# Side-chain changes in an antibody Fv against 5-hydroxyisourate hydrolase

The binder covers a patch of strands and loops on bacterial 5-hydroxyisourate hydrolase. Two tryptophans flank a short polar loop, and beside them lies a stretch of glutamate, glutamine, glycine and leucine.

Target sequence: MPEISTHILDTSQGRPATGVEVTLSQWNGNRWKTLSKAVTDKNGRITDLLQGTTHGEQGLYRLQFATEKYFSALNTEALYPWVDVVFGIKDANEKYHIPLLLSGHGYTTYRGT

Starting Fv: VH: QVQLQESGPGLVKPSETLSLTCTVSGFPMLNSYIHWVRQAPGKGLEWLGVIIYNGKALYNTPFTSRLTISVDTSKNQFSLKLSSVTAADTAVYYCARVDPSGDYHWGQGTLVTVSS VL: EIVLTQSPDFQSVTPKEKVTITCRASQSVEDQLHWYQQKPDQSPKLLIKHASTLISGIPSRFSGSGSGTDFTLTINSLEAEDAATYYCQQALDYPVTFGQGTKLEIK

The two are predicted to dock like this:
Amino acid sequence: MPEISTHILDTSQGRPATGVEVTLSQWNGNRWKTLSKAVTDKNGRITDLLQGTTHGEQGLYRLQFATEKYFSALNTEALYPWVDVVFGIKDANEKYHIPLLLSGHGYTTYRGT
Amino acid sequence: QVQLQESGPGLVKPSETLSLTCTVSGFPMLNSYIHWVRQAPGKGLEWLGVIIYNGKALYNTPFTSRLTISVDTSKNQFSLKLSSVTAADTAVYYCARVDPSGDYHWGQGTLVTVSS
Amino acid sequence: EIVLTQSPDFQSVTPKEKVTITCRASQSVEDQLHWYQQKPDQSPKLLIKHASTLISGIPSRFSGSGSGTDFTLTINSLEAEDAATYYCQQALDYPVTFGQGTKLEIK
């Protein structure tokens, strides 16, 4: 089943980032429309941000990672109050895994498998 | 640099089909939305519809029976066809894009006159 | 469909004065309300997005306020170049709709 998923790894501590809220939105040609919100599990994962709906349409999507609370709970100084990752879906039948490698002063994202 | 350029015949006879193109450049075509808007002389702005680069379109309700919006991906062109035109369809026709950062890009518009 | 009603339809104003244009939506559009300026023979130009966010390059004499159903465009000290027609537009839902326009002229 096609899906949009993520995994957050706290690279400064070498462990999953648990309890991070992630908002999925789709650009509709006028505004970003929120499709879902979910929170990372104990393994730092969200397995289906489309929440079991059938295929996501072709279009522009945005993941917003609410990272500020995560770093505040760790008493860690962080540069990024949140992280936005915008990506395009060309083939609505594919699976899209968008991990976030996160530290207080840097992040990396990519399309995983 | 983002550019949108409308083109078409300028004059169309009543009952015929009005055909316009919007040639685009300077932005990523994947998942882009192109709006069509018209303005009759001395009148306000009227939204006609929107199309994504993949060919999916939405139309304003009064136009659903007469309006077709399409895309030719090989030419980076979007097209508008409005059938069974009358003098009420005389207007300046614009294509426009709102990018996801909120920037607005309108074409310069093309006047289409419906007259015998 | 969301109907936008502007007021006034027309206003003749003196340079340096404050100008207020209103836009009322038939139902809440949250903050998804934009303001355009259109001069004769030109494409519409975006002034304000999301009710109150001034577009880069637009003079600071322009401002927007409101949310929900009632919105205001303000020109704090009118200049001669501000003579134009002004439109509000909602972007909450399709179909996209515009106000009927407000024409400003210089006395």
């Amino acid at each position: 089943m096609p899906e949009i998923s993520t995994h957050i790894l706290d690279t400064s501590q070498g462990r999953p980032a648990t309890g991070v809220e992630v908002t999925l939105s789709q650009w509709n040609g006028n505004r970003w429309k929120t499709l879902s919100k979910a929170v990372t599990d104990k393994n730092g994962r969200i397995t289906d941000l489309l929440q079991g709906t059938t295929h996501g349409e072709q279009g522009l999507y945005r993941l917003q990672f609410a990272t500020e609370k995560y770093f505040s709970a760790l008493n860690t100084e962080a540069l990024y109050p949140w992280v936005d990752v915008v990506f395009g879906i060309k083939d609505a039948n594919e699976k899209y895994h968008i991990p976030l490698l996160l530290s207080g002063h840097g992040y990396t994202t990519y399309r995983g498998t | 640099q983002v550019q949108l350029q409308e083109s078409g015949p300028g004059l169309v006879k009543p009952s015929e089909t009005l055909s316009l193109t919007c040639t685009v450049s300077g932005f990523p075509m994947l998942n882009s939305y192109i709006h069509w808007v018209r303005q009759a002389p001395g009148k306000g702005l009227e939204w006609l519809g929107v199309i994504i680069y993949n060919g999916k379109a939405l139309y304003n309700t009064p136009f659903t029976s007469r309006l077709t919006i399409s895309v030719d991906t090989s030419k980076n062109q979007f097209s508008l066809k409005l059938s069974s035109v009358t003098a009420a369809d005389t207007a300046v026709y614009y294509c426009a894009r709102v990018d996801p950062s909120g920037d607005y890009h309108w074409g310069q518009g093309t006047l289409v006159t419906v007259s015998s | 469909e969301i109907v936008l009603t502007q007021s006034p339809d027309f206003q003749s104003v003196t340079p340096k004065e404050k100008v207020t244009i209103t836009c009322r939506a038939s139902q809440s559009v949250e903050d998804q309300l934009h303001w355009y300026q259109q001069k004769p023979d030109q494409s519409p130009k975006l002034l304000i997005k999301h009710a109150s966010t001034l577009i880069s390059g637009i003079p600071s004499r322009f401002s927007g306020s409101g949310s929900g159903t009632d919105f205001t465009l303000t020109i704090n000290s009118l200049e001669a170049e501000d003579a134009a027609t002004y439109y509000c537009q909602q972007a909450l839902d399709y179909p996209v709709t515009f106000g009927q326009g407000t024409k400003l002229e210089i006395k």

All structures and binding effects described here come from computation rather than measurement. Binder residues carry H: (heavy chain) or L: (light chain) and are numbered sequentially along each chain; target residues have no prefix. Each mutant is compared with the parent sequence, the best design up to that point.

## Contacts with Arg31 and Lys90

The first mutation is L:Leu92 to Met in CDR-L3, where leucine rests against Arg31 and hydrogen-bonds to it through the binder's backbone. As a result, predicted affinity is gained, and the mutant becomes the parent sequence. Methionine keeps both contacts; its flexible, unbranched chain may fit better along the arginine.

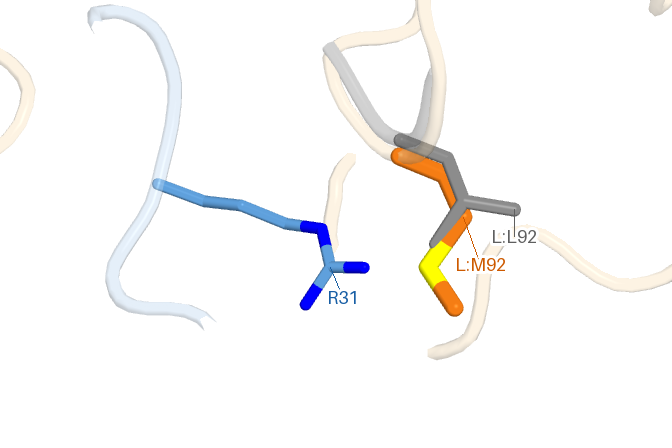
L:Leu92 to Met beside Arg31, with the old side chain gray, the new one orange and target residues blue. Here and below, any dashes link polar atoms that lie close in one sampled model; some don't hold up in repeat predictions, and the text doesn't count them.

H:Leu30 to Tyr alters a CDR-H1 residue that touches Lys90. In the model, this mutant looks like a wash, and leucine stays. Tyrosine also meets only Lys90, so its ring appears to add little.

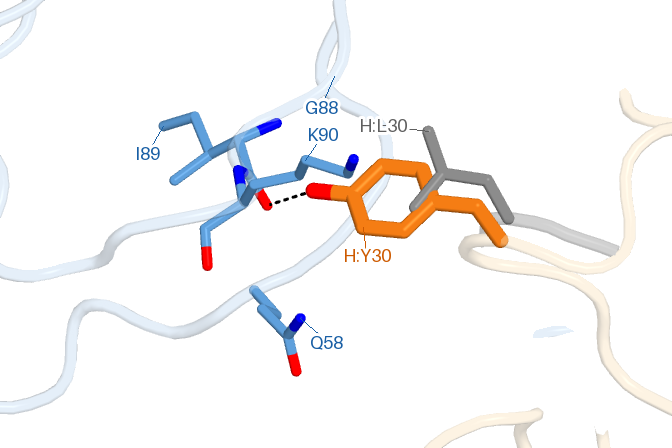
H:Leu30 to Tyr, with Gln58, Gly88, Ile89 and Lys90.

## The segment from Trp27 to Trp32

The binder is next changed by H:Tyr33 to His and H:Pro100 to Val. The CDR-H1 tyrosine lies along Trp27, Asn28 and Gly29 and hydrogen-bonds to the Trp27 backbone. The CDR-H3 proline contacts Trp27, Trp32 and Leu60, with its backbone bonded to Trp32. What follows for predicted binding is impairment, and neither mutation is kept. Histidine leaves Trp27 and bonds to the Asn28 backbone, while valine loses Leu60. Either loss of hydrophobic contact could be responsible.

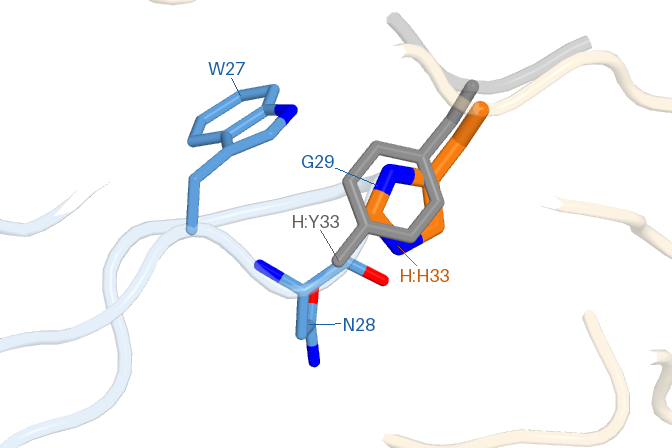
H:Tyr33 to His, with Trp27, Asn28 and Gly29.

H:Pro100 to Ser changes only the residue nestled among Trp27, Trp32 and Leu60. Computed affinity is lost, so proline remains. Serine retains the backbone bond and contact with Trp32 but reaches neither of the other two, suggesting that this cluster needs nonpolar coverage.

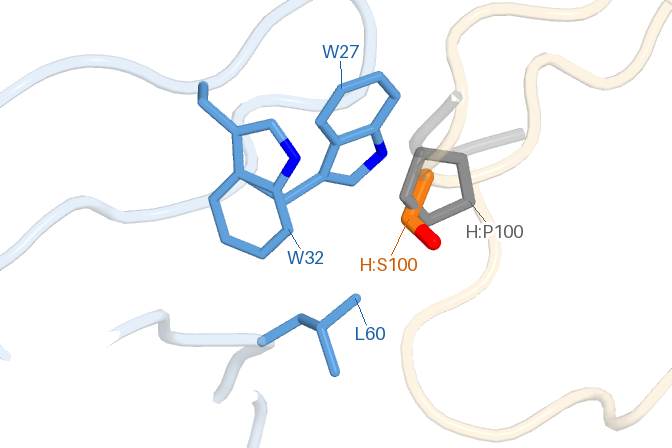
H:Pro100 to Ser, with Trp27, Trp32 and Leu60.

H:His35 to Leu replaces a CDR-H1 residue that hydrogen-bonds to the Gly29 backbone. The mutant looks like a large step backward in the prediction and is dropped. Its position on the target cannot be modelled reliably, but a leucine side chain cannot form that bond, which plausibly explains the loss.

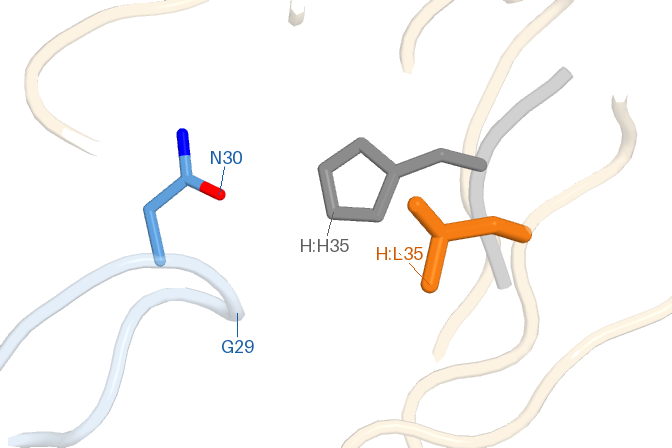
H:His35 to Leu, with Gly29 and Asn30.

## Around Glu57 to Leu60

H:Asn54 to Gly is combined with L:Tyr94 to Arg. The CDR-H2 asparagine hydrogen-bonds to Gln58, while the CDR-L3 tyrosine touches Asn28 and Asn30 and bonds to the Asn28 backbone. Modelled binding is impaired, and the parent sequence stands. Glycine only grazes Gln58. Arginine keeps the Asn28 bond and adds a salt bridge to Glu57 but leaves Asn30. Nearby, H:Tyr33 gains Leu60, while H:Asn31 loses Gly59 and Leu60 and H:Val98 loses Trp27. The new contacts apparently fail to offset the losses, though neither mutation can be blamed alone.

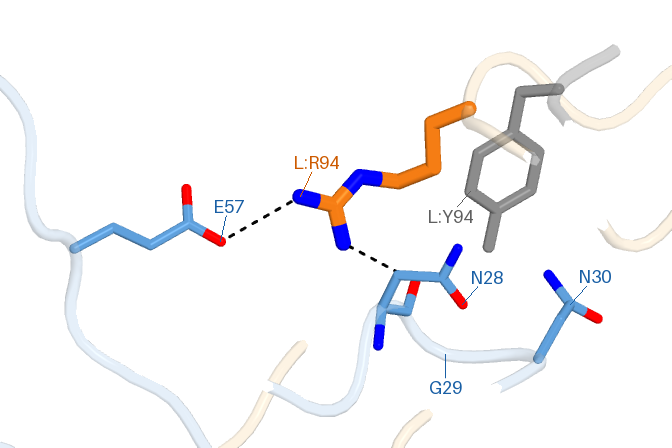
L:Tyr94 to Arg, with Asn28, Gly29, Asn30 and Glu57.

H:Asn31 to Tyr enlarges a CDR-H1 residue lying against Gly59 and Leu60. The result is a large gain in predicted affinity, and the mutation is carried forward. Tyrosine keeps both contacts and extends to Gly88. Glycines leave the strand backbone exposed, probably offering a flat surface that suits an aromatic ring.

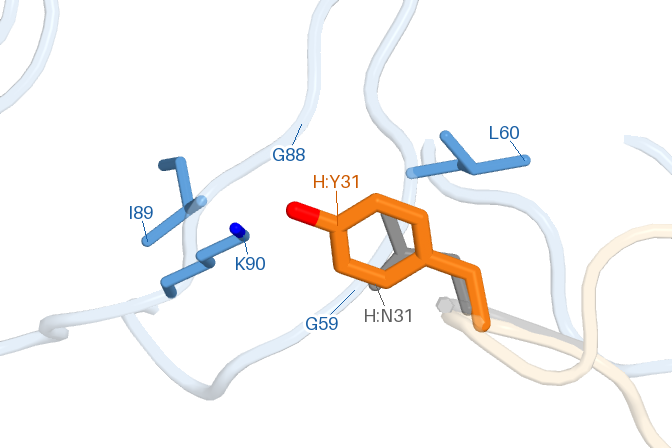
H:Asn31 to Tyr, with Gly59, Leu60, Gly88, Ile89 and Lys90.

## The polar loop and its flanking tryptophans

H:Pro100 to Phe is paired with L:Tyr94 to Asn. Proline spans both tryptophans and Leu60; tyrosine now rests on Asn30 and hydrogen-bonds to it and to the Asn28 backbone. This mutant looks like a major setback for computed binding and is discarded. Phenylalanine loses Trp32, including the backbone bond, and asparagine keeps only the Asn28 bond. Despite a few new contacts elsewhere, H:Val98 leaves Trp27 and H:Leu30 leaves Lys90. An oversized ring at one site and reduced packing at the other may both contribute.

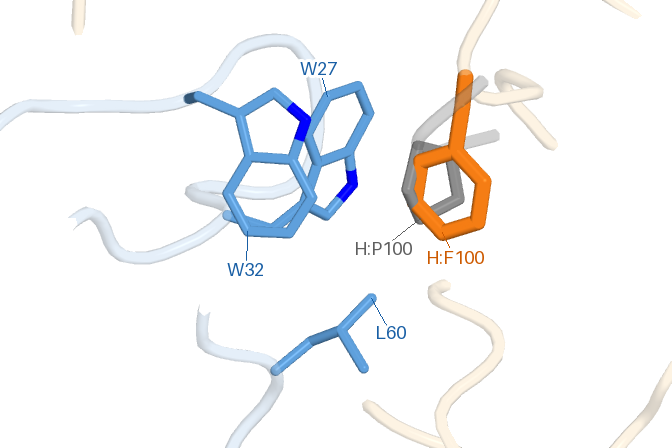
H:Pro100 to Phe, with Trp27, Trp32 and Leu60.

CDR-L3 is then changed by L:Ala91 to Lys and L:Tyr94 to Asn, at two positions that contact Asn30. Severe impairment of predicted binding follows, and both are rejected. Lysine still touches Asn30, and asparagine hydrogen-bonds to it, but the tyrosine's packing and Asn28 bond disappear. Every mutant lacking L:Tyr94 has fared worse, which suggests that the ring matters, although none isolates it.

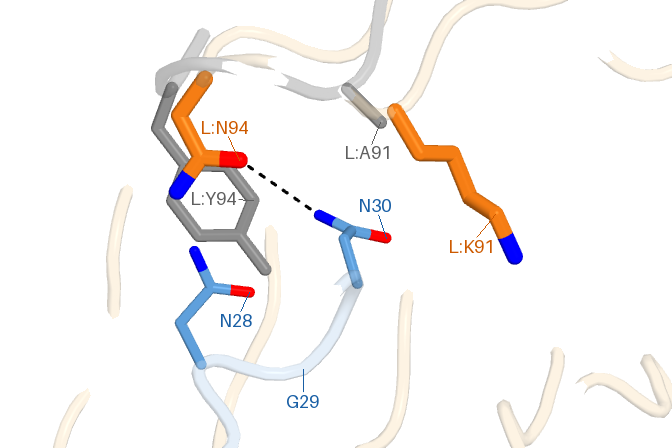
L:Tyr94 to Asn and L:Ala91 to Lys, with Asn28, Gly29 and Asn30.

L:Met92 to Glu puts a charge where methionine lies along Arg31. Expected affinity falls as a result, and methionine is retained. Glutamate forms a salt bridge with Arg31, as does L:Glu30, but the packing is lost and the backbone bond moves to Lys33. Charge pairs must compete with water and may be worth less here than nonpolar contact with the arginine.

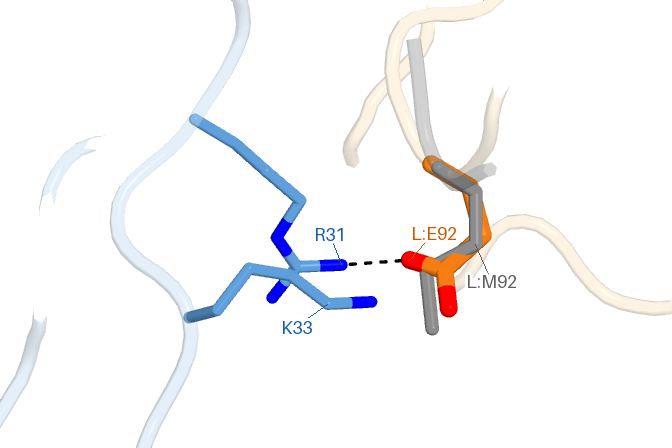
L:Met92 to Glu, with Arg31 and Lys33.

H:Tyr33 to Arg replaces the ring covering Trp27, Asn28 and Gly29. In the model, this looks like a long step backward, and tyrosine stays. No dependable bound structure emerges, so new contacts cannot be assigned. A flexible, charged chain is probably a poor substitute for a broad ring here.

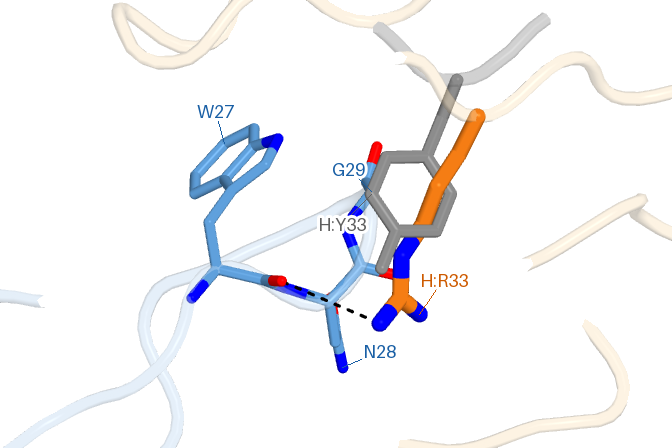
H:Tyr33 to Arg, with Trp27, Asn28 and Gly29.

## CDR-H2 at Gln58 and CDR-L3 at Asn30

H:Tyr53 to Trp changes a CDR-H2 residue that hydrogen-bonds to Gln58. No net effect on predicted binding follows, and the parent sequence is unchanged. Tryptophan only brushes Gln58, suggesting that the lost bond contributes little.

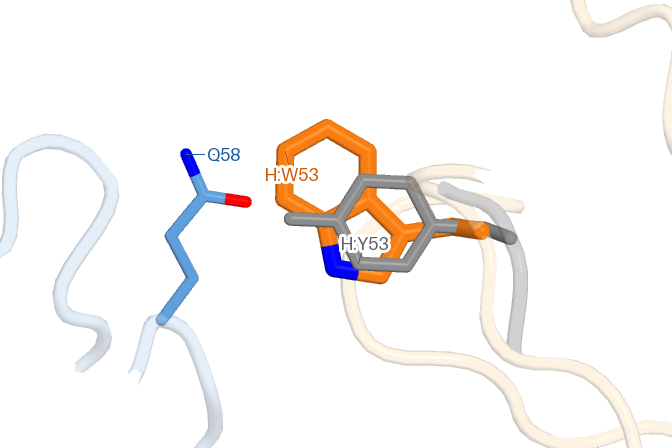
H:Tyr53 to Trp, with Gln58.

H:Ile52 to Ala now accompanies H:Tyr53 to Trp. The isoleucine has no consistent target contact, while the tyrosine bonds to Gln58. Modelled affinity is gained, and both mutations enter the parent sequence. Tryptophan settles against Gln58 and Gly59, although H:Tyr33 loses its bond to the Trp27 backbone. Because tryptophan alone is neutral, the gain depends on the alanine. It makes no lasting target contact itself and may instead give the larger ring room.

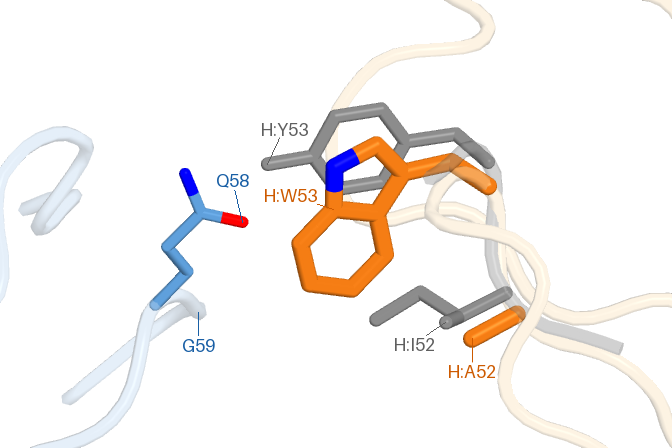
H:Tyr53 to Trp and H:Ile52 to Ala, with Gln58 and Gly59.

L:Ala91 to Tyr enlarges a residue that now only skims Asn30 and Arg31. The mutant looks about even in predicted binding and is not adopted. Tyrosine contacts both residues, and H:His35 and L:Tyr94 gain hydrogen bonds to Asn30. However, L:Met92 no longer lies against Arg31, which may cancel those gains.

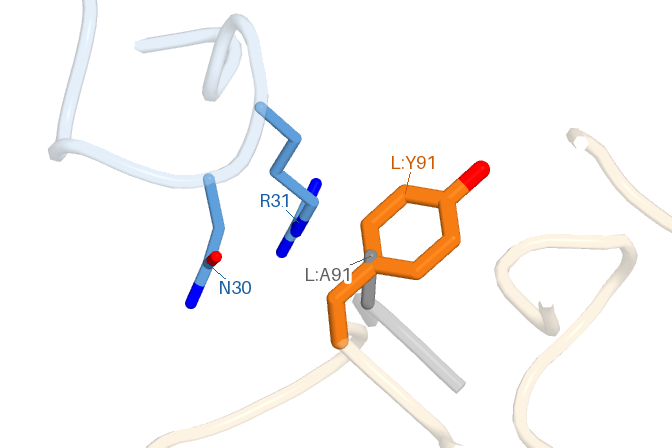
L:Ala91 to Tyr, with Asn30 and Arg31.

H:Trp53 to Arg replaces the ring resting on Gln58 and Gly59. Computed binding is impaired, and tryptophan is kept. Arginine finds no stable contact with the target, consistent with a preference for an aromatic side chain here.

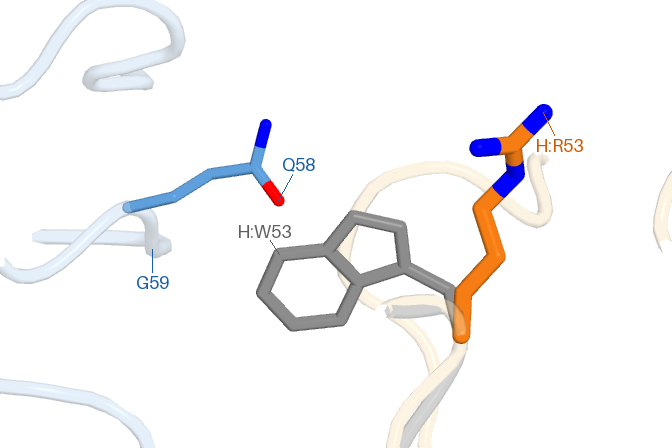
H:Trp53 to Arg, with Gln58 and Gly59.

## The whole interface

The best design carries H:Asn31 to Tyr, H:Ile52 to Ala, H:Tyr53 to Trp and L:Leu92 to Met. It is predicted to bind far better than the starting Fv, and its interface is modelled with confidence.

Final Fv: VH: QVQLQESGPGLVKPSETLSLTCTVSGFPMLYSYIHWVRQAPGKGLEWLGVIAWNGKALYNTPFTSRLTISVDTSKNQFSLKLSSVTAADTAVYYCARVDPSGDYHWGQGTLVTVSS VL: EIVLTQSPDFQSVTPKEKVTITCRASQSVEDQLHWYQQKPDQSPKLLIKHASTLISGIPSRFSGSGSGTDFTLTINSLEAEDAATYYCQQAMDYPVTFGQGTKLEIK

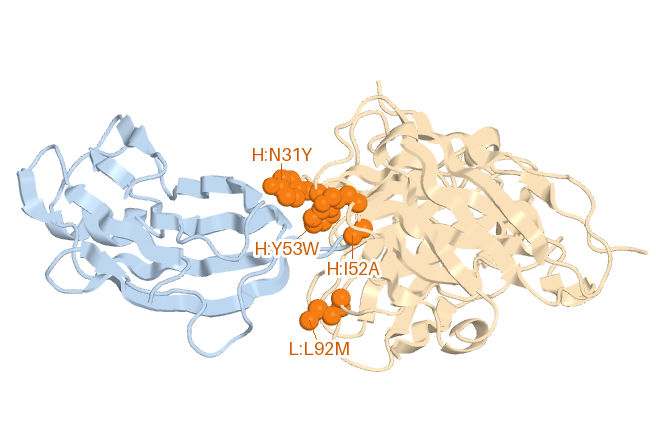
The final complex, with the target pale blue, the binder pale orange and side chains that differ from the start as orange spheres.

The predictions favor aromatic rings over the target's glycine-containing strands: H:Tyr31 across Gly59, Leu60 and Gly88, and H:Trp53 on Gln58 and Gly59 when paired with the small H:Ala52. From Trp27 to Trp32, they favor the ring of H:Tyr33, the hydrogen bond from H:His35 to the Gly29 backbone, and the compact H:Pro100 against both tryptophans and Leu60. In the light chain, they favor flexible, nonpolar L:Met92 along Arg31 and, less certainly, L:Tyr94 on Asn30.

The changes to avoid are those that remove the Gly29 bond, uncover the tryptophans or trade packing for charge. Neither mutant that adds a salt bridge improves predicted binding, and extra bulk at H:Leu30 or L:Ala91 brings no expected benefit.